# A nanobody against a polyhydroxyalkanoic acid system protein

The starting design was a 126-residue nanobody set against a polyhydroxyalkanoic acid system protein from Betaproteobacteria. All structures and binding effects described here were computed, and none was measured.

Target sequence: MFRNLRRTRCKPGGTVSHISIKRPHHTTQTEARKVADKVAAKLGKDYDLRSEWEGEVLSFTRSGVNGTLTVTAKELQIDIKLGLLMAAFKGPIQGAIENNLEQLIKPAVATKKPAAKARK

Starting nanobody: QVQLQESGGGLVQAGGSLRLSCAASERLFSYAVWGWFRQGPGKEREFAAAIVWSSGSTYYADSVKGRFTISRDNDKNTVYLQMNSLKPDDTAVYYCAAEEYDGADIYNVENARLYWGQGTQVTVSS

Folding the sequences together gives this model.
Amino acid sequence: MFRNLRRTRCKPGGTVSHISIKRPHHTTQTEARKVADKVAAKLGKDYDLRSEWEGEVLSFTRSGVNGTLTVTAKELQIDIKLGLLMAAFKGPIQGAIENNLEQLIKPAVATKKPAAKARK
Amino acid sequence: QVQLQESGGGLVQAGGSLRLSCAASERLFSYAVWGWFRQGPGKEREFAAAIVWSSGSTYYADSVKGRFTISRDNDKNTVYLQMNSLKPDDTAVYYCAAEEYDGADIYNVENARLYWGQGTQVTVSS
């Protein structure tokens, strides 16, 4: 909806977009927290999001963006709210999060075996 | 209070280029997000491009990616939209927008100040 410069700000709900991702993890909470830190680092680098831990919750903030990543024993849950113009980055932000979660949770190669190498 | 003024629209043949400008009447906070939206005949308004002023990060709609470039001039309170390889489907009114947040309440996206320009017509003839 277009707005004149003389009008007040948009009403709630018309200008807020959401990213909601829930991903089970089959690792320790400590390893899941490391994954969360890598997601935060990527978002900080690409979107200037400041992040801060408080307990199991990692908060993300900047102008027009407010979100959290919660780490529990069983899952990672990410919820991000975006203002009207930052909604333009919804797809790229969601894709970056999902890509980093897959790469860090699902190793590219099978597990190592002690005898997997050719040894005499 | 803050006013956005677009310029640079007009009539151009397919394959041509135009550069749109959007100047703010006063400086916005560096964390403001600026962008361009467009509305074609009989269509809903759609996002075209955005730039985060502080970081310079940009994003484009798939329909314009590779052809349009958004940029900023810090010294002039101005963003630009360079539009190349224009197609008839790019015909629209192009609106500049900026979203600015209270520094003490940047976590509340619902309280953002949203500024719109009045729009500039771009017409691409085949």

Residues are numbered sequentially along each chain, without an antibody scheme.

The nanobody sat over a hydrophobic stretch of the target, where a loop at Leu84 leads into a helix. CDR1 Val33 covered target Leu85 and Met86, CDR2 Tyr59 lay against Ala88, Phe89 and Pro92, and framework Phe37, Phe47 and Trp116 filled in around them. From CDR3, Glu99 hydrogen-bonded to the target backbone at Leu84 and Leu85, while Tyr101, Tyr107 and Val109 spread along the target's Thr61 to Asn66 segment.

## CDR3 between target Lys81 and Leu85

The first step, Glu110Asp in CDR3, left predicted binding essentially unchanged. The glutamate had only grazed target Val16, whereas the aspartate formed a salt bridge with target Lys81 and hydrogen bonds to the backbone of Gly13 and Thr15. Binder Val109 lost its contact with Val16, and the new bonds brought no net benefit, so the starting design remained the current lead.

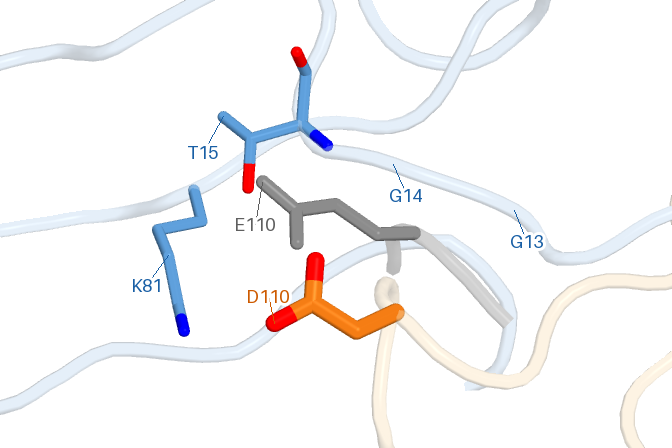
Glu110Asp near target Gly13, Thr15 and Lys81, with the old binder laid onto the new pose (old side chain gray, new one orange, target blue). In every panel, a dashed line is a polar contact in that particular model; only those that persist from model to model count as bonds in the text.

Glu99Lys sharply reduced predicted binding and was dropped. The variant could not be placed reliably on the target, so its contacts are unknown. The glutamate had accepted hydrogen bonds from the target backbone at Leu84 and Leu85, which lysine's positively charged tip cannot do, and that probably explains the loss.

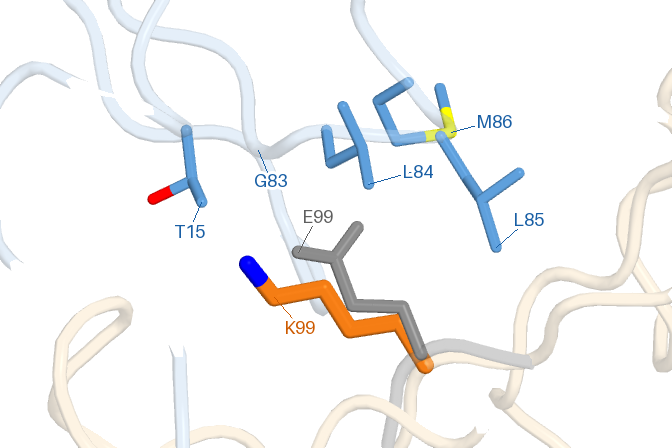
Glu99Lys beside target Gly83 to Met86, with the variant laid onto the earlier pose.

With Glu110Tyr/Leu114Met, both in CDR3, predicted affinity stayed about level. The tyrosine reached target Lys11, Pro12 and Val16, and the methionine added Leu85 to the leucine's contact with Leu84. The nanobody also moved on the target, and the extra contacts yielded no advantage. Neither change was kept.

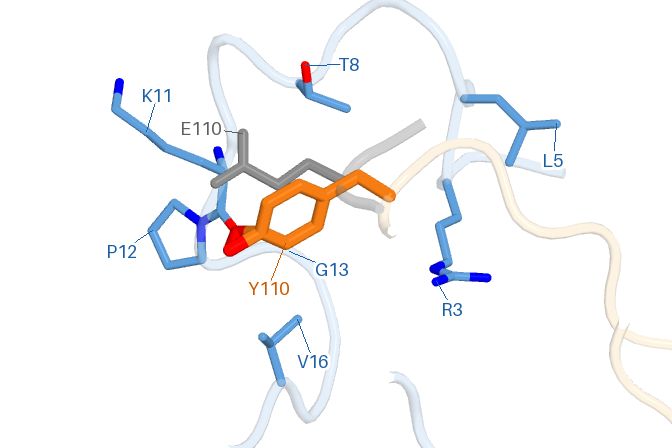
Glu110Tyr among target residues including Lys11, Pro12 and Val16.

## CDR1 and CDR2 near target Arg62 and Phe89

Tyr31Lys/Tyr59Gln outperformed the starting design in silico and became the current lead. In CDR1, Lys31 brushed target Arg62 and Ser63, where the tyrosine had brushed only Ser63. In CDR2, Gln59 kept the tyrosine's partners, Ala88, Phe89 and Pro92. The nanobody repositioned, and its Tyr101 and Val109 gained hydrogen bonds to target Gly64 and Asn66, respectively. Shedding the rings may have let CDR3 seat better, but neither change can be credited alone.

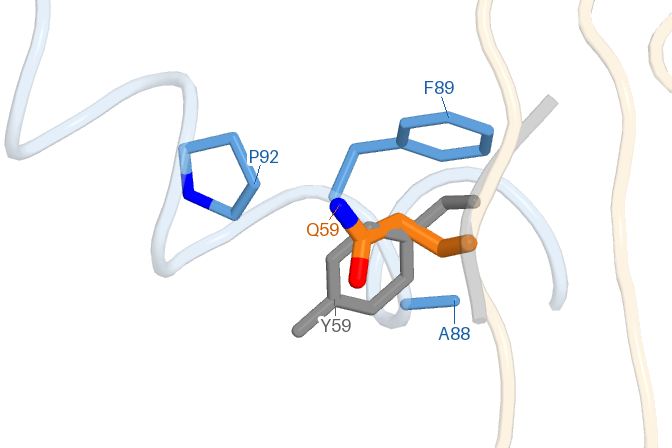
Tyr59Gln against target Ala88, Phe89 and Pro92.

Val52Leu in CDR2 improved predicted binding and was carried forward. In the current lead, the valine had rested against target Phe89 alone, while the longer leucine also reached Tyr47 and Met86. Filling this hydrophobic site apparently outweighed the loss of hydrogen bonds from binder Ser57 to target Asp46 and from binder Tyr101 to target Gly64.

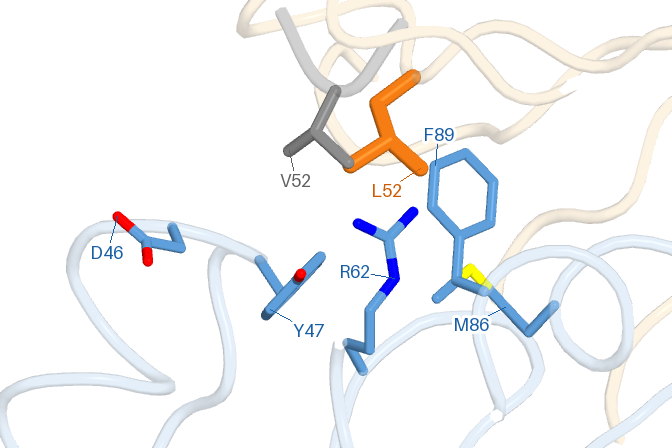
Val52Leu with target Tyr47, Met86 and Phe89.

## Around the target helix and its neighboring loops

Predicted affinity was about the same with Leu114Thr, which was set aside. The leucine had lain against target Leu84 and shared a backbone hydrogen bond with Lys11. The smaller, polar threonine merely skimmed Leu84 and Arg9 to Lys11, and the contacts do not explain why that cost so little.

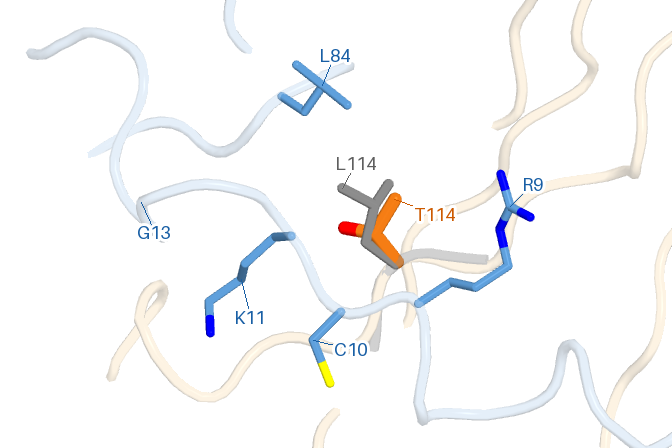
Leu114Thr near target Arg9, Cys10, Lys11 and Leu84.

Ser57Ala/Gln59Gly, both in CDR2, underperformed in silico and was discarded. Position 57 was a marginal contact before and after, but glycine gave up most of the glutamine's hold on target Ala88 and Phe89. The nanobody shifted, its Tyr107 losing a hydrogen bond to target Asn66 and its Val109 leaving Lys81. The missing side chain at 59 is the likelier cause, though it was not tested separately.

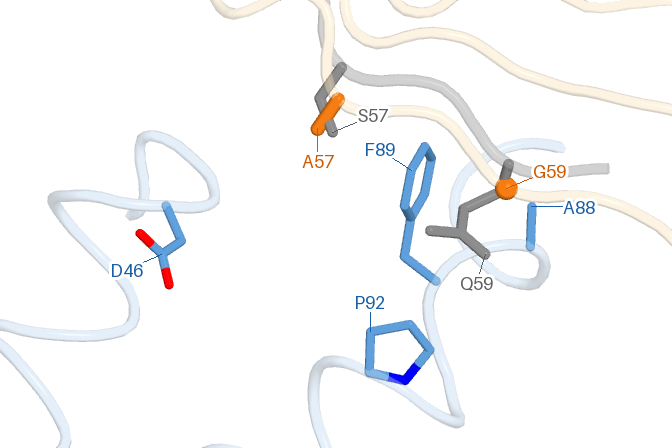
Gln59Gly and Ser57Ala near target Asp46, Ala88, Phe89 and Pro92.

Tyr101Phe in CDR3 made little difference to predicted binding, and the current lead stood. Phenylalanine kept the contacts with target Arg62 and Ser63 and the hydrogen bond from its own backbone to Ser63, although binder Val109 left target Val65. The tyrosine hydroxyl seemed dispensable.

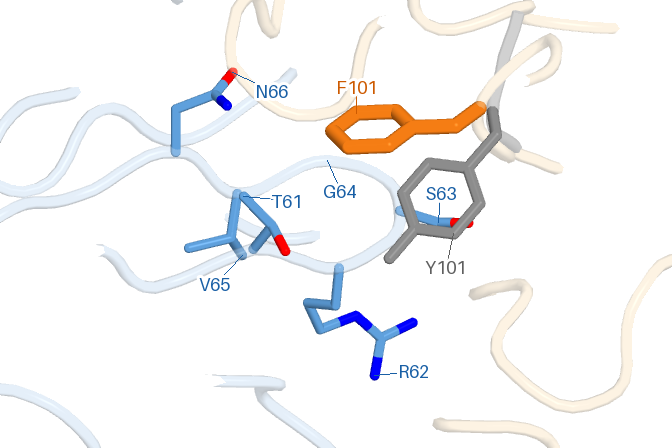
Tyr101Phe along target Thr61 to Asn66.

Tyr101Leu likewise matched the current lead in silico without replacing it. Leucine preserved the same contacts and hydrogen bond, suggesting that target Arg62 and Ser63 needed no aromatic ring here.

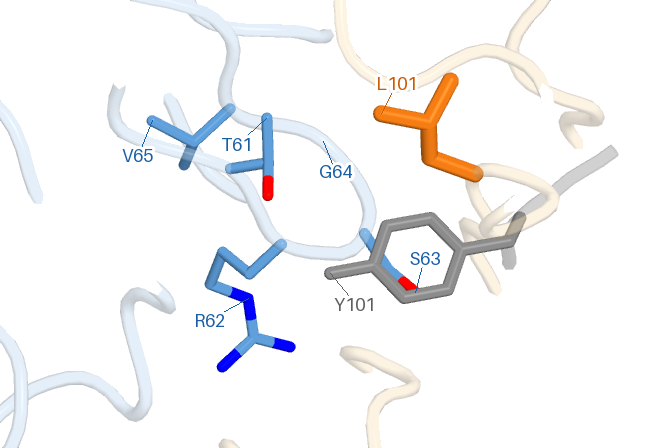
Tyr101Leu beside target Arg62, Ser63 and Gly64.

Tyr107Met/Leu114Val in CDR3 left predicted affinity roughly where it was, and the pair was not retained. Methionine, like tyrosine, touched target Thr61 and bonded to Asn66 through its backbone, which needs no particular side chain. Valine held on to target Leu84 but lost the bond to Lys11, while binder Glu99 gained one to the backbone of target Met86.

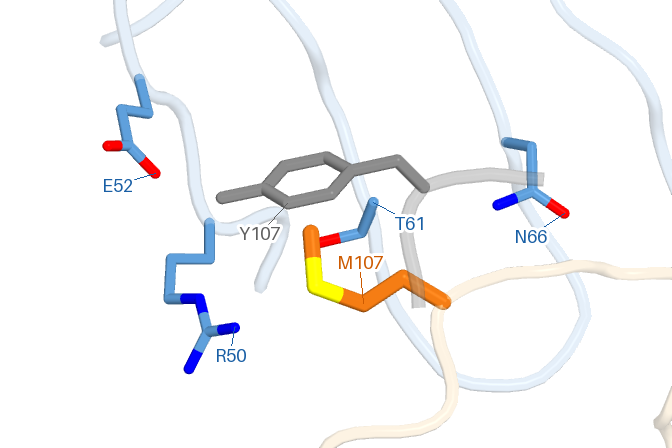
Tyr107Met near target Arg50, Glu52, Thr61 and Asn66.

Leu114Ile raised predicted affinity and joined the current lead. Isoleucine kept both the contact with target Leu84 and the backbone bond to Lys11, and also reached Gly13. Binder Glu99 again bonded to target Met86, but that had brought no net gain in the preceding step. More plausibly, isoleucine combined the branching of valine and threonine with enough bulk to span the site.

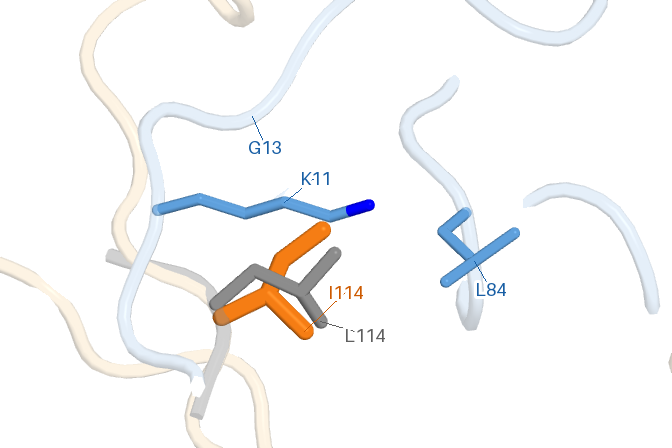
Leu114Ile between target Lys11, Gly13 and Leu84.

## CDR2 at target Tyr47 and Asp48

Predicted affinity was far lower with Leu52Trp, so the leucine stayed. Tryptophan retained target Tyr47, Met86 and Phe89, added Arg62 and hydrogen-bonded to Asp48. Across the interface, however, binder Val109 and Glu110 lost target Thr15, and Ile114 lost Gly13. The large ring may have been accommodated at the expense of CDR3's fit.

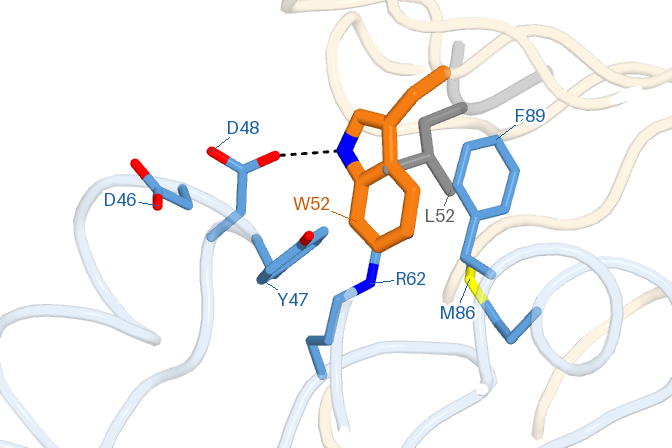
Leu52Trp among target Tyr47, Asp48, Arg62, Met86 and Phe89.

Phe29Leu/Leu52Phe reduced predicted binding and was also dropped. CDR1 position 29 had no lasting target contact with either residue, while Phe52 added target Arg62 to the leucine's partners. Binder Val33 lost target Met86, Glu99 lost its bond to Leu85, and Val109 gained Gly14 but lost packing against Asn66. Given the tryptophan result, crowding at 52 seems likely, though an indirect effect from 29 remains possible.

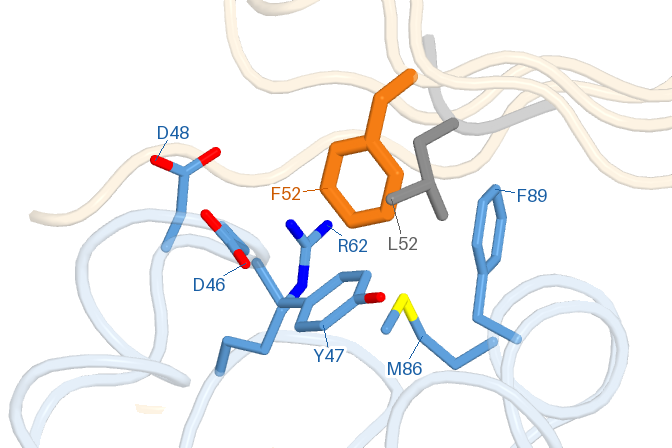
Leu52Phe among target Tyr47, Arg62, Met86 and Phe89.

Lys31Gln/Leu52Ile performed on a par with the current lead in silico and was not adopted. Gln31 lost the lysine's contact with target Asp48 but kept the bond from its backbone to Arg62. Ile52 met the same Tyr47, Met86 and Phe89 as leucine, consistent with a site suited to aliphatic side chains of that size.

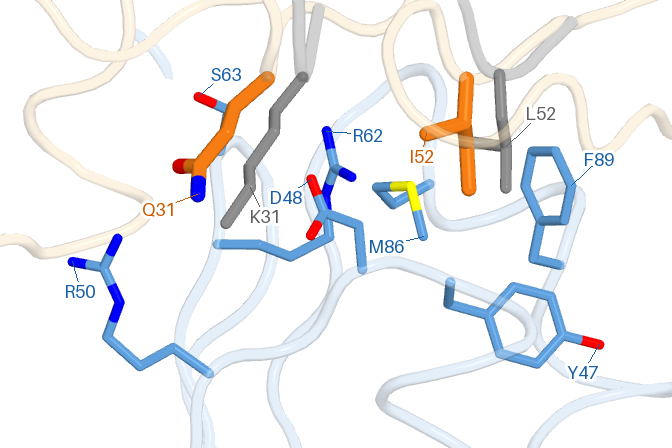
Leu52Ile and Lys31Gln near target Tyr47, Asp48, Arg62, Met86 and Phe89.

Ser54Thr in CDR2 left predicted binding about unchanged, and serine was retained. A hydrogen bond to target Asp48 gave way to simple packing. Binder Ser55 and Ser57 gained bonds to the backbone of target Asp46, while Lys31 left Asp48 and Tyr101 lost its bond to Ser63. These exchanges apparently balanced out.

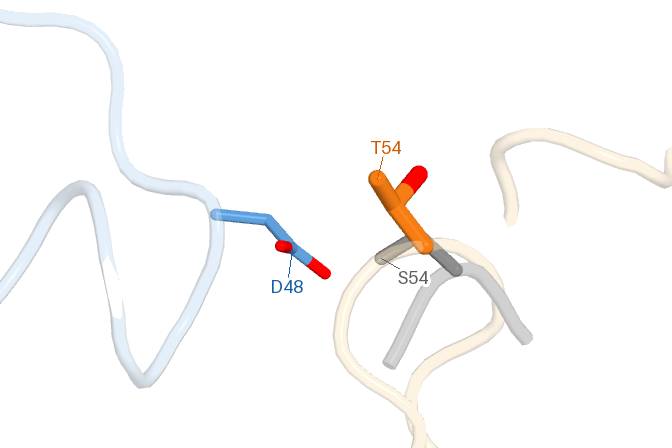
Ser54Thr beside target Asp48.

## CDR3 along target Ser63 to Asn66

Glu100Asp/Asn108Asp improved predicted binding and became the current lead. Position 100 still only grazed target Ser63, but Asp108 settled against Asn66, which the asparagine had scarcely reached. Binder Glu99 gave up target Leu85 and Met86 and bonded instead to the backbone of Gly64. CDR3 may have fitted this segment more closely, but the two changes were not separated.

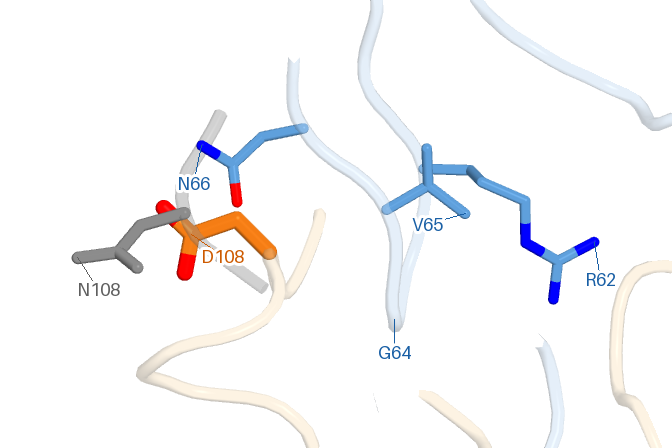
Asn108Asp near target Arg62, Gly64, Val65 and Asn66, with the old binder laid onto the new pose.

## The interface as a whole

The best design overall carried Tyr31Lys/Val52Leu/Tyr59Gln/Glu100Asp/Asn108Asp/Leu114Ile. It far outperformed the starting design in silico, and its interface was modelled with confidence.

Final nanobody: QVQLQESGGGLVQAGGSLRLSCAASERLFSKAVWGWFRQGPGKEREFAAAILWSSGSTQYADSVKGRFTISRDNDKNTVYLQMNSLKPDDTAVYYCAAEDYDGADIYDVENARIYWGQGTQVTVSS

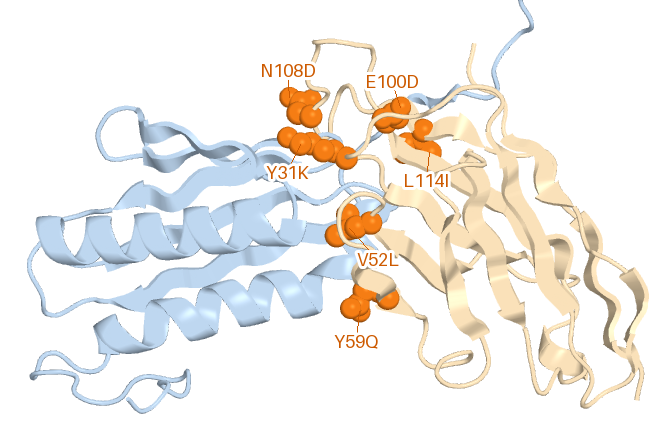
The final complex, with the target pale blue, the binder pale orange and side chains that differ from the start as orange spheres.

The predictions favored hydrophobic cover for the target's Leu84 to Phe89 stretch, supplied by binder Val33, Phe37, Phe47, Ala50, Ala97 and Trp116. Position 52 did best with a medium aliphatic side chain against target Tyr47, Met86 and Phe89. Isoleucine was preferred at 114, beside target Leu84, and glutamine sufficed at 59, against the helix.

Around that core, the favored design relied on hydrogen bonds involving backbone atoms. Binder Glu99 met target Gly64, Lys31 met Arg62, and Val109 met Gly14 and Asn66, while Ala112 to Gly117 ran along the target's Arg9 to Gly13. Binder Ser54 and Asp108 provided small polar partners for target Asp48 and Asn66. Positions 101, 107 and 110 tolerated the substitutions tried.

The predictions argued against lysine at 99, aromatic rings at 52 and, less certainly, glycine at 59. They favored side chains that fitted their own site while leaving the rest of the interface seated, since added local contacts alone were often not enough.